# Designing a minibinder for the flagellar chaperone FliS

The target is the flagellar secretion chaperone FliS from Myxococcia.

Target sequence: MHNPYQSSRVLTADRGQLLLMLYDGALRFNGQAVDEIGRGQYLKALPYMRRVMAIVQELSAMLDHSRAPEICANLERLYQFVLDRIVAAQTDRSAKPLADVTRILGDLRQTWQEALEKANDKKPMERTG

Starting binder: MSEFSEEEYDEIDREMLAAFRAQFGEDASPEDERAFRESLRESRGTPIRRRYRRFAELIREAAA

All structures and binding effects here come from computation, not measurement.

## The first helix and its neighbours

The first mutant combines R21→D and I48→L, and the predicted outcome is a gain of affinity. Binder R21, in helix 1, lies against target R67, whereas D21 only grazes target D64, R67 and A68. Removing a positive charge beside an arginine plausibly helps, although L48 in helix 3, which keeps the contact with target E114, may also contribute. Both changes enter the parent sequence, the design on which further mutants are built.

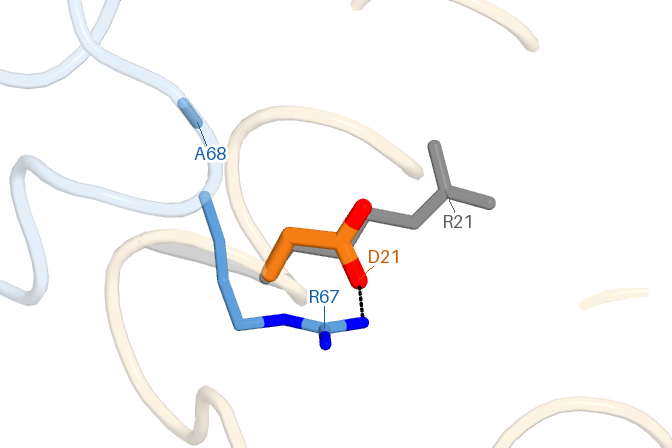
R21→D beside target R67 and A68, with the old side chain gray, the new one orange and target residues blue. In every panel, a dashed line is a polar contact in that particular model; some don't hold up in repeat predictions, and the text doesn't count them.

Introducing D21→R and S39→G weakens predicted binding. Arginine again puts like charges together at target R67. In binder helix 2, S39 rests against target K118 and A119, which glycine hardly reaches. Glycine also tends to destabilize helices, so either change could be responsible.

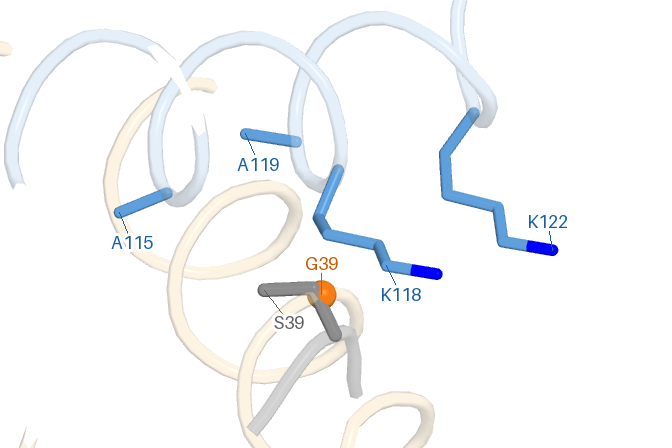
S39→G near target A115, K118, A119 and K122.

With A18→E and A19→L included, the binder is expected to underperform the parent sequence. Binder L19 keeps alanine's contact with target W112 and adds I71 and L75. Binder position 18 still touches target I71, but now sets a charge against that hydrophobic side chain, a possible source of the loss.

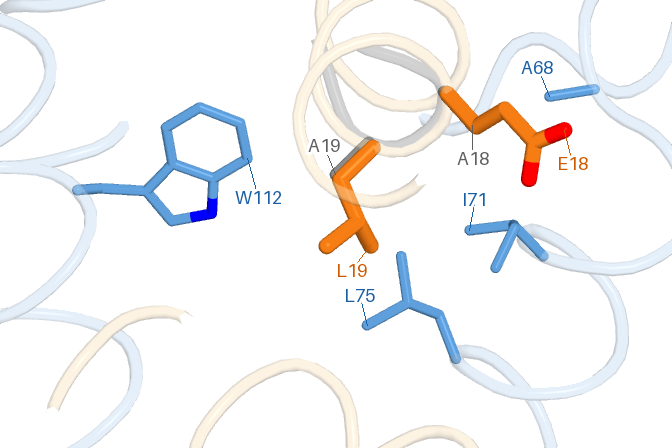
A19→L and A18→E near target A68, I71, L75 and W112.

Against the parent sequence, the mutant with A19→L and A56→L wins on predicted affinity. Binder L19 spans target I71 and W112, while L56 in helix 3 brushes I71, where alanine made no lasting contact. The leucines may cover this hydrophobic patch together, and the result casts suspicion on E18 in the previous mutant. Both leucines are carried forward.

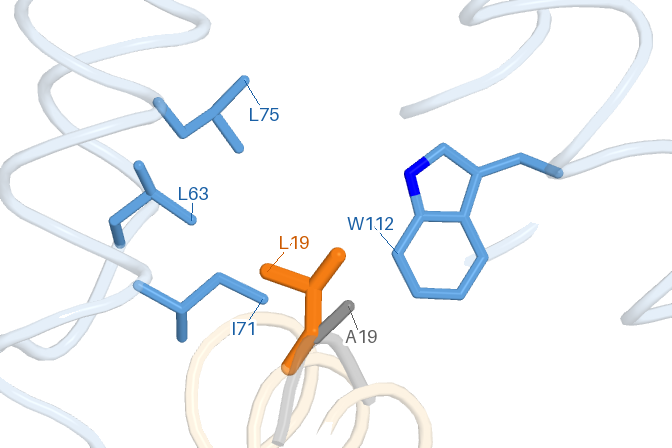
A19→L among target L63, I71, L75 and W112.

With D21→R and Y52→F in place, modelled binding is weaker than for the parent sequence. Binder R21 once more meets the positive target R67. In helix 3, F52 keeps tyrosine's contacts with target T111 and A115, so the contacts reveal no cost for losing the hydroxyl, though one remains possible.

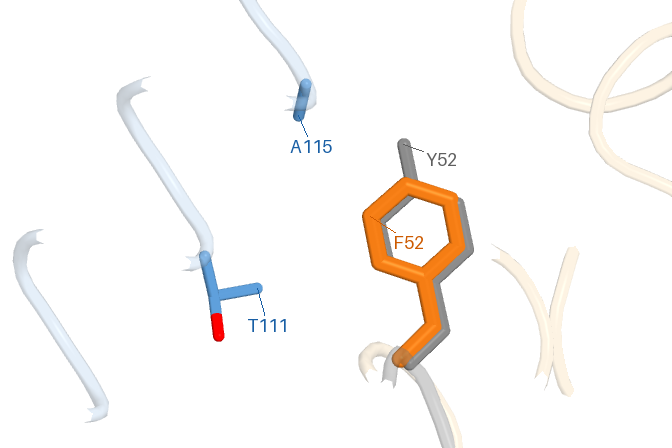
Y52→F against target T111 and A115.

## The second helix and the target's lysines

The computed affinity of the D32→R, E42→R mutant is far lower than that of the parent sequence. Binder D32 and E42, both in helix 2, form salt bridges with target K123 and K122 respectively. The arginines lose these pairings, with R32 skimming target N120 and R42 lying against M125. This lysine-rich stretch probably disfavors an approaching positive charge.

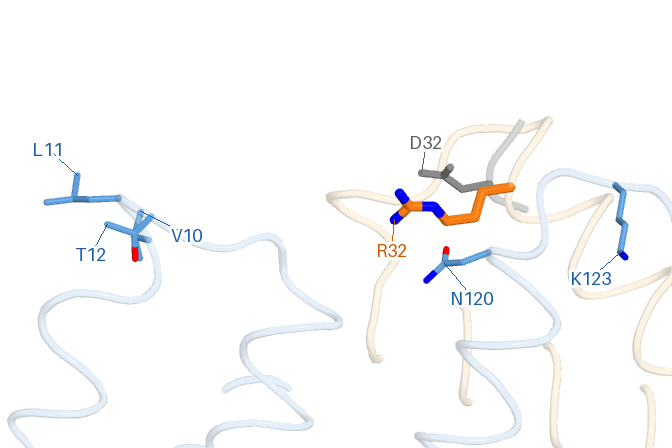
D32→R near target V10, L11, T12, N120 and K123.

For A18→E with S39→G, the prediction is a loss of affinity. Binder E18 presses on target A68, which alanine only grazes, but finds no charged partner. G39 loosens the contact with target K118 and A119. Each change has appeared in a losing pair before, and this mutant cannot separate them.

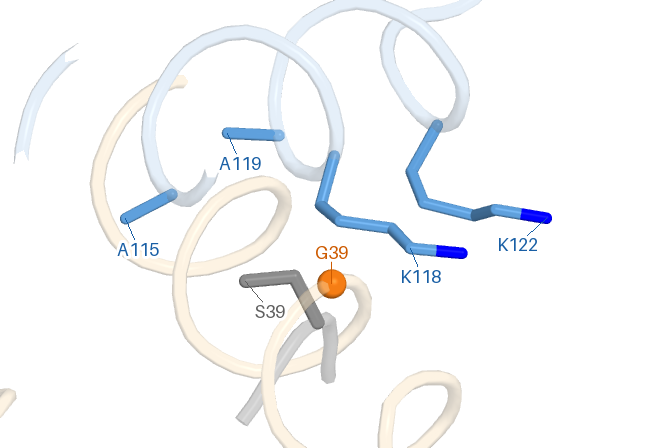
S39→G facing target A115, K118, A119 and K122.

The pair D21→R and S39→G, now in the parent sequence containing L19 and L56, again weakens predicted binding. Binder R21 sits against target R67, and G39 draws little contact from K118 and A119. The salt bridge from binder D32 to target K123 also disappears. The added leucines evidently do not make this pair acceptable.

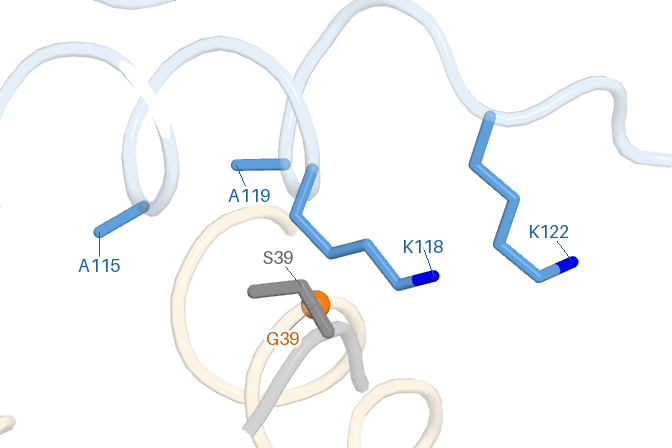
S39→G alongside target A115, K118, A119 and K122.

A binder carrying S39→G and Y52→F is expected to fall short of the parent sequence. Glycine again thins the contact with target K118 and A119, while F52 stays on T111 and A115. Binder R51 loses its hydrogen bond to target T111, and F55 its contact with W112. Every pairing of R21, G39 and F52 has now lost, which suggests that the cost lies in more than one of them.

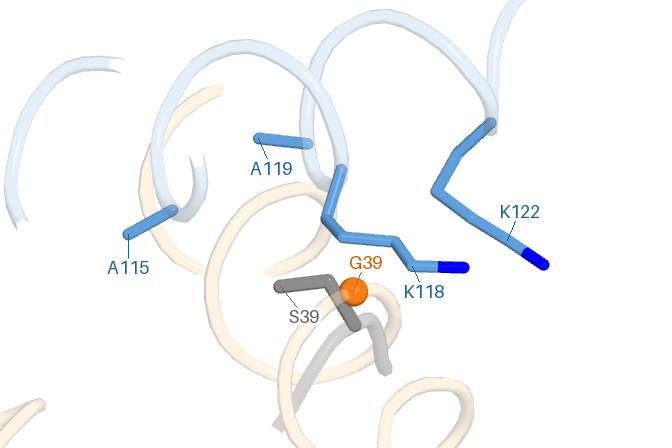
S39→G and the surrounding target residues A115, K118, A119 and K122.

## The hydrophobic face and its edges

Compared with the parent sequence, the L56→F, L58→A mutant loses on predicted affinity. Both positions are in binder helix 3. F56 makes fuller contact with target I71, but A58 gives up leucine's hold on target L78 and I104, and binder F55 slips off W112. Extra bulk at one site apparently fails to repay the packing lost elsewhere.

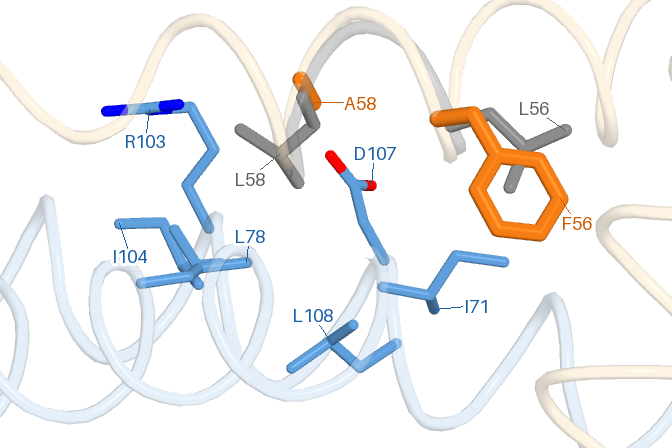
L58→A and L56→F near target I71, L78, R103, I104, D107 and L108.

With F24→L and Y52→L, modelled binding is far weaker than for the parent sequence. Binder F24, in helix 1, lies among target T12, R15, G16, W112 and L116. Leucine keeps most of these neighbours, trading T12 for target L19. Binder L52, however, loses target A115 and scarcely reaches T111. A broad aromatic ring seems to matter at one or both sites.

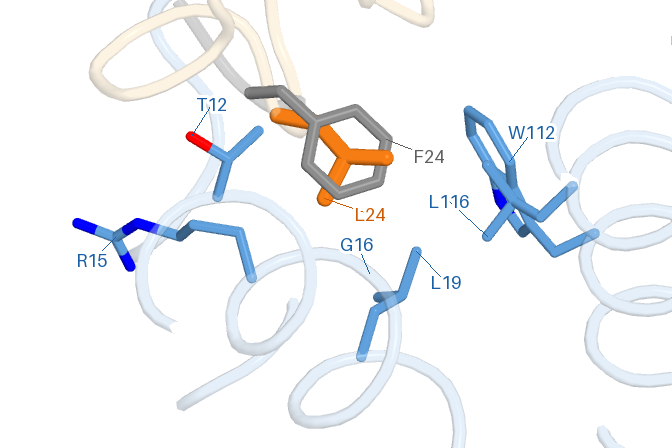
F24→L among target T12, R15, G16, L19, W112 and L116.

The L19→M, D32→L mutant has a much lower computed affinity than the parent sequence. Binder M19 retains target I71 and W112 and adds L75. L32 cannot make aspartate's salt bridge to target K123 and finds no steady contact of its own. The missing carboxylate is the likelier cause, though it is not tested alone.

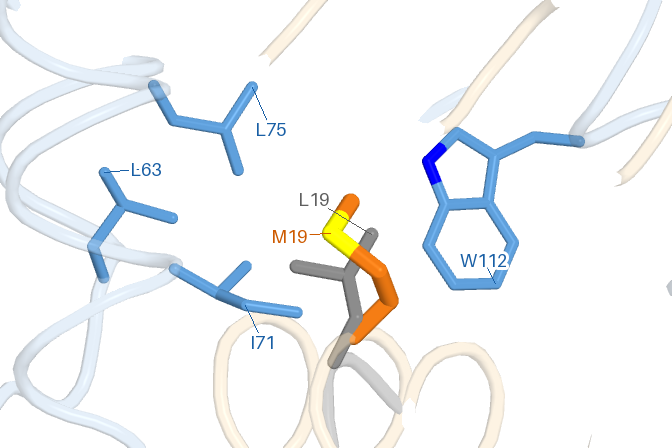
L19→M near target L63, I71, L75 and W112.

## Polar side chains around the rim

For E38→D with S43→D, the predicted outcome is a large loss of affinity. In binder helix 2, E38 lies against target K122 and S43 against K118, and both aspartates make only glancing contact with these lysines. Opposite charge is evidently not enough. Aspartate is shorter than glutamate and a poor helix former, so reach or helix stability may suffer.

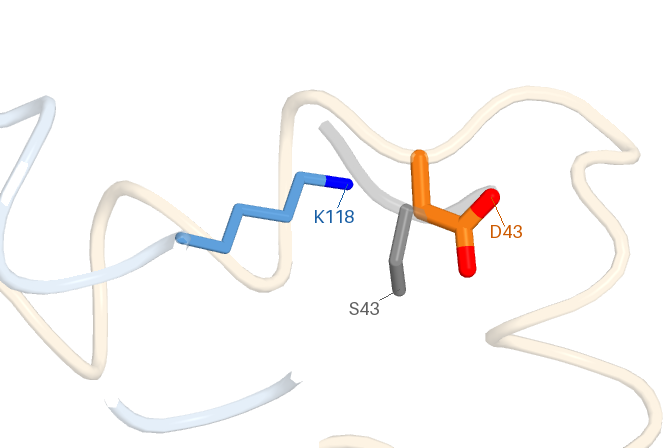
S43→D beside target K118.

Introducing L19→A and R51→Q leaves predicted binding about as it is. Binder A19 keeps target W112 but loses I71. In helix 3, Q51 preserves the hydrogen bond to target T111 while giving up the Q110 contact and the salt bridge with E114. Unless the changes offset each other, neither binder L19 nor that salt bridge is essential. The parent sequence is retained.

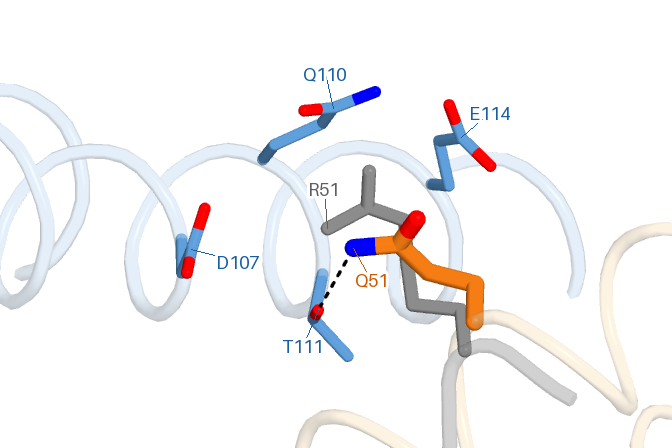
R51→Q near target D107, Q110, T111 and E114.

With D32→N and S39→F included, the binder is expected to bind far more weakly than the parent sequence. The complex cannot be modelled reliably, so the new contacts are unknown. Asparagine removes the charge that paired with target K123, and phenylalanine may be too large for serine's place against target K118 and A119.

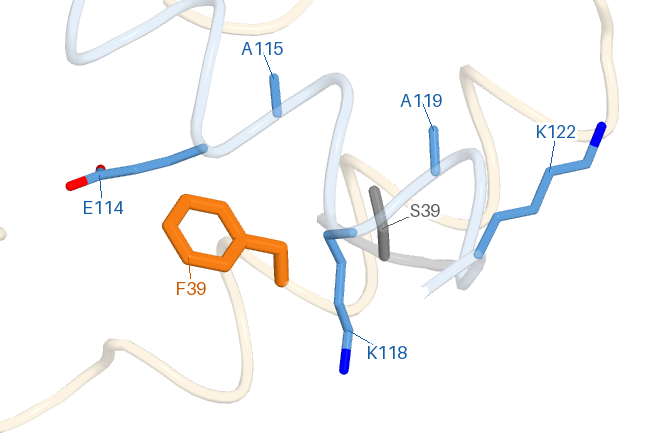
S39→F with target E114, A115, K118, A119 and K122.

Against the parent sequence, the Q23→A, E38→R mutant loses heavily on predicted affinity. Binder Q23, in helix 1, contacts target L19 and W112 and hydrogen-bonds through the backbone to R15. Alanine keeps only W112. Binder R38 brings a positive charge near target K122 and hardly contacts it, and the salt bridge from binder D32 to target K123 is lost. Poorer packing and repulsion may both contribute.

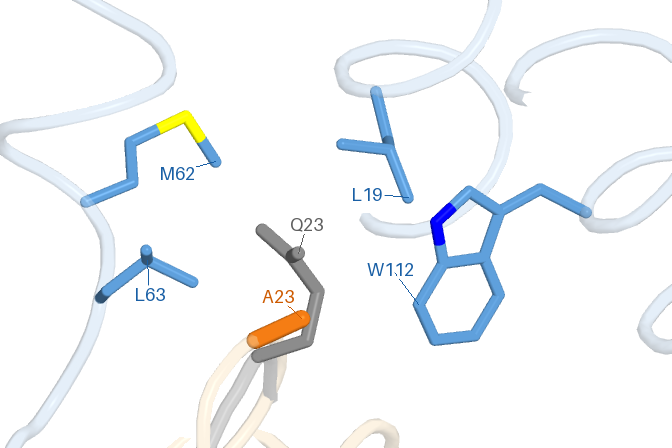
Q23→A near target L19, M62, L63 and W112.

With D21→E and Y52→N in place, computed binding is far weaker than for the parent sequence. No dependable binding arrangement emerges, so any explanation rests on the old contacts. Glutamate preserves the negative charge facing target R67, whereas asparagine removes the ring that covers target T111 and A115. The latter is the more drastic change and the more likely cause.

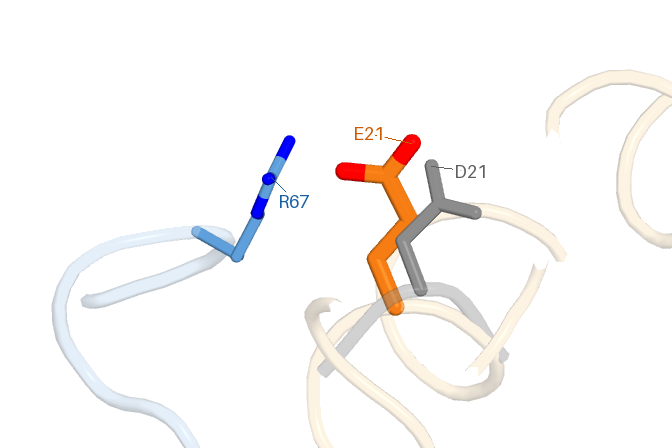
D21→E beside target R67.

The predicted affinity of the Q23→M, E61→N mutant is higher than that of the parent sequence. Binder M23 keeps the backbone hydrogen bond to target R15 and the contacts with target L19 and W112, and extends to M62 and L63. A flexible, nonpolar side chain plausibly fits this hydrophobic pocket better than an amide does. Position 61, in binder helix 3, makes no steady target contact before or after, though an indirect effect is possible. Both changes are kept.

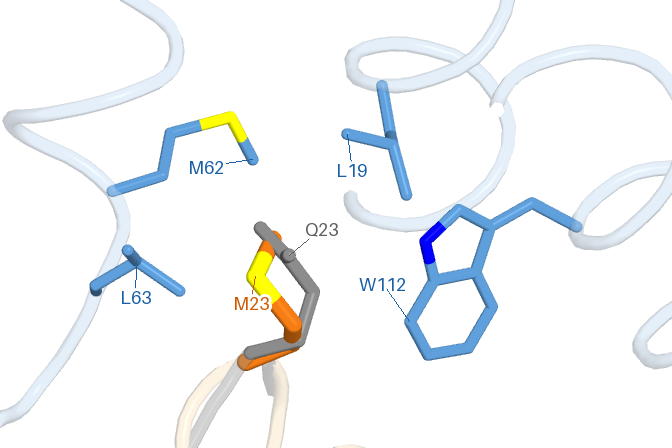
Q23→M among target L19, M62, L63 and W112.

## What the target asks of a binder

This last mutant is the best design overall, with predicted binding far stronger than at the start and a confidently modelled interface. It carries A19→L, R21→D, Q23→M, I48→L, A56→L and E61→N.

Final binder: MSEFSEEEYDEIDREMLALFDAMFGEDASPEDERAFRESLRESRGTPLRRRYRRFLELIRNAAA

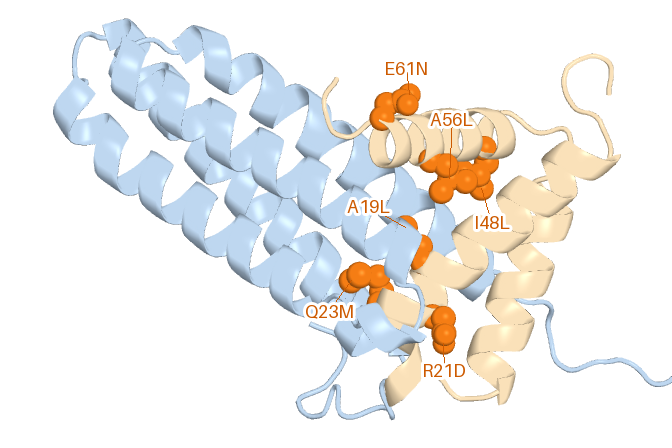
The final complex, with the target pale blue, the binder pale orange and side chains that differ from the start as orange spheres.

Because the changes came in pairs, preferences at single positions are inferences. The predictions favor a hydrophobic core around target W112, supplied by binder L19, M23, F24 and F55. Position 23 appears to reward a long nonpolar side chain reaching target M62 and L63, while position 19 seems more tolerant. Along helix 3, the favored design keeps tyrosine at 52 over target T111 and A115, leucine at 58 against L78, and I59 against N74 and L75.

Around that core, the predictions favor acidic residues in particular places. Binder D21 forms a salt bridge with target R67 in the final model. Binder D32 hydrogen-bonds to target T12 there and pairs with K123 in earlier models, and every mutant replacing it is predicted to bind far more weakly. Glutamates at binder 38 and 42, near target K122, are best retained, as is the small serine at 39. Binder R51 pairs with target E114 but may be replaceable by glutamine.

The predictions argue against arginine at binder 21, 32, 38 or 42, glutamate at 18, and glycine or phenylalanine at 39. They also caution against shrinking the side chains at 23, 24, 52 and 58, and against assuming that an aspartate helps simply because a target lysine is nearby.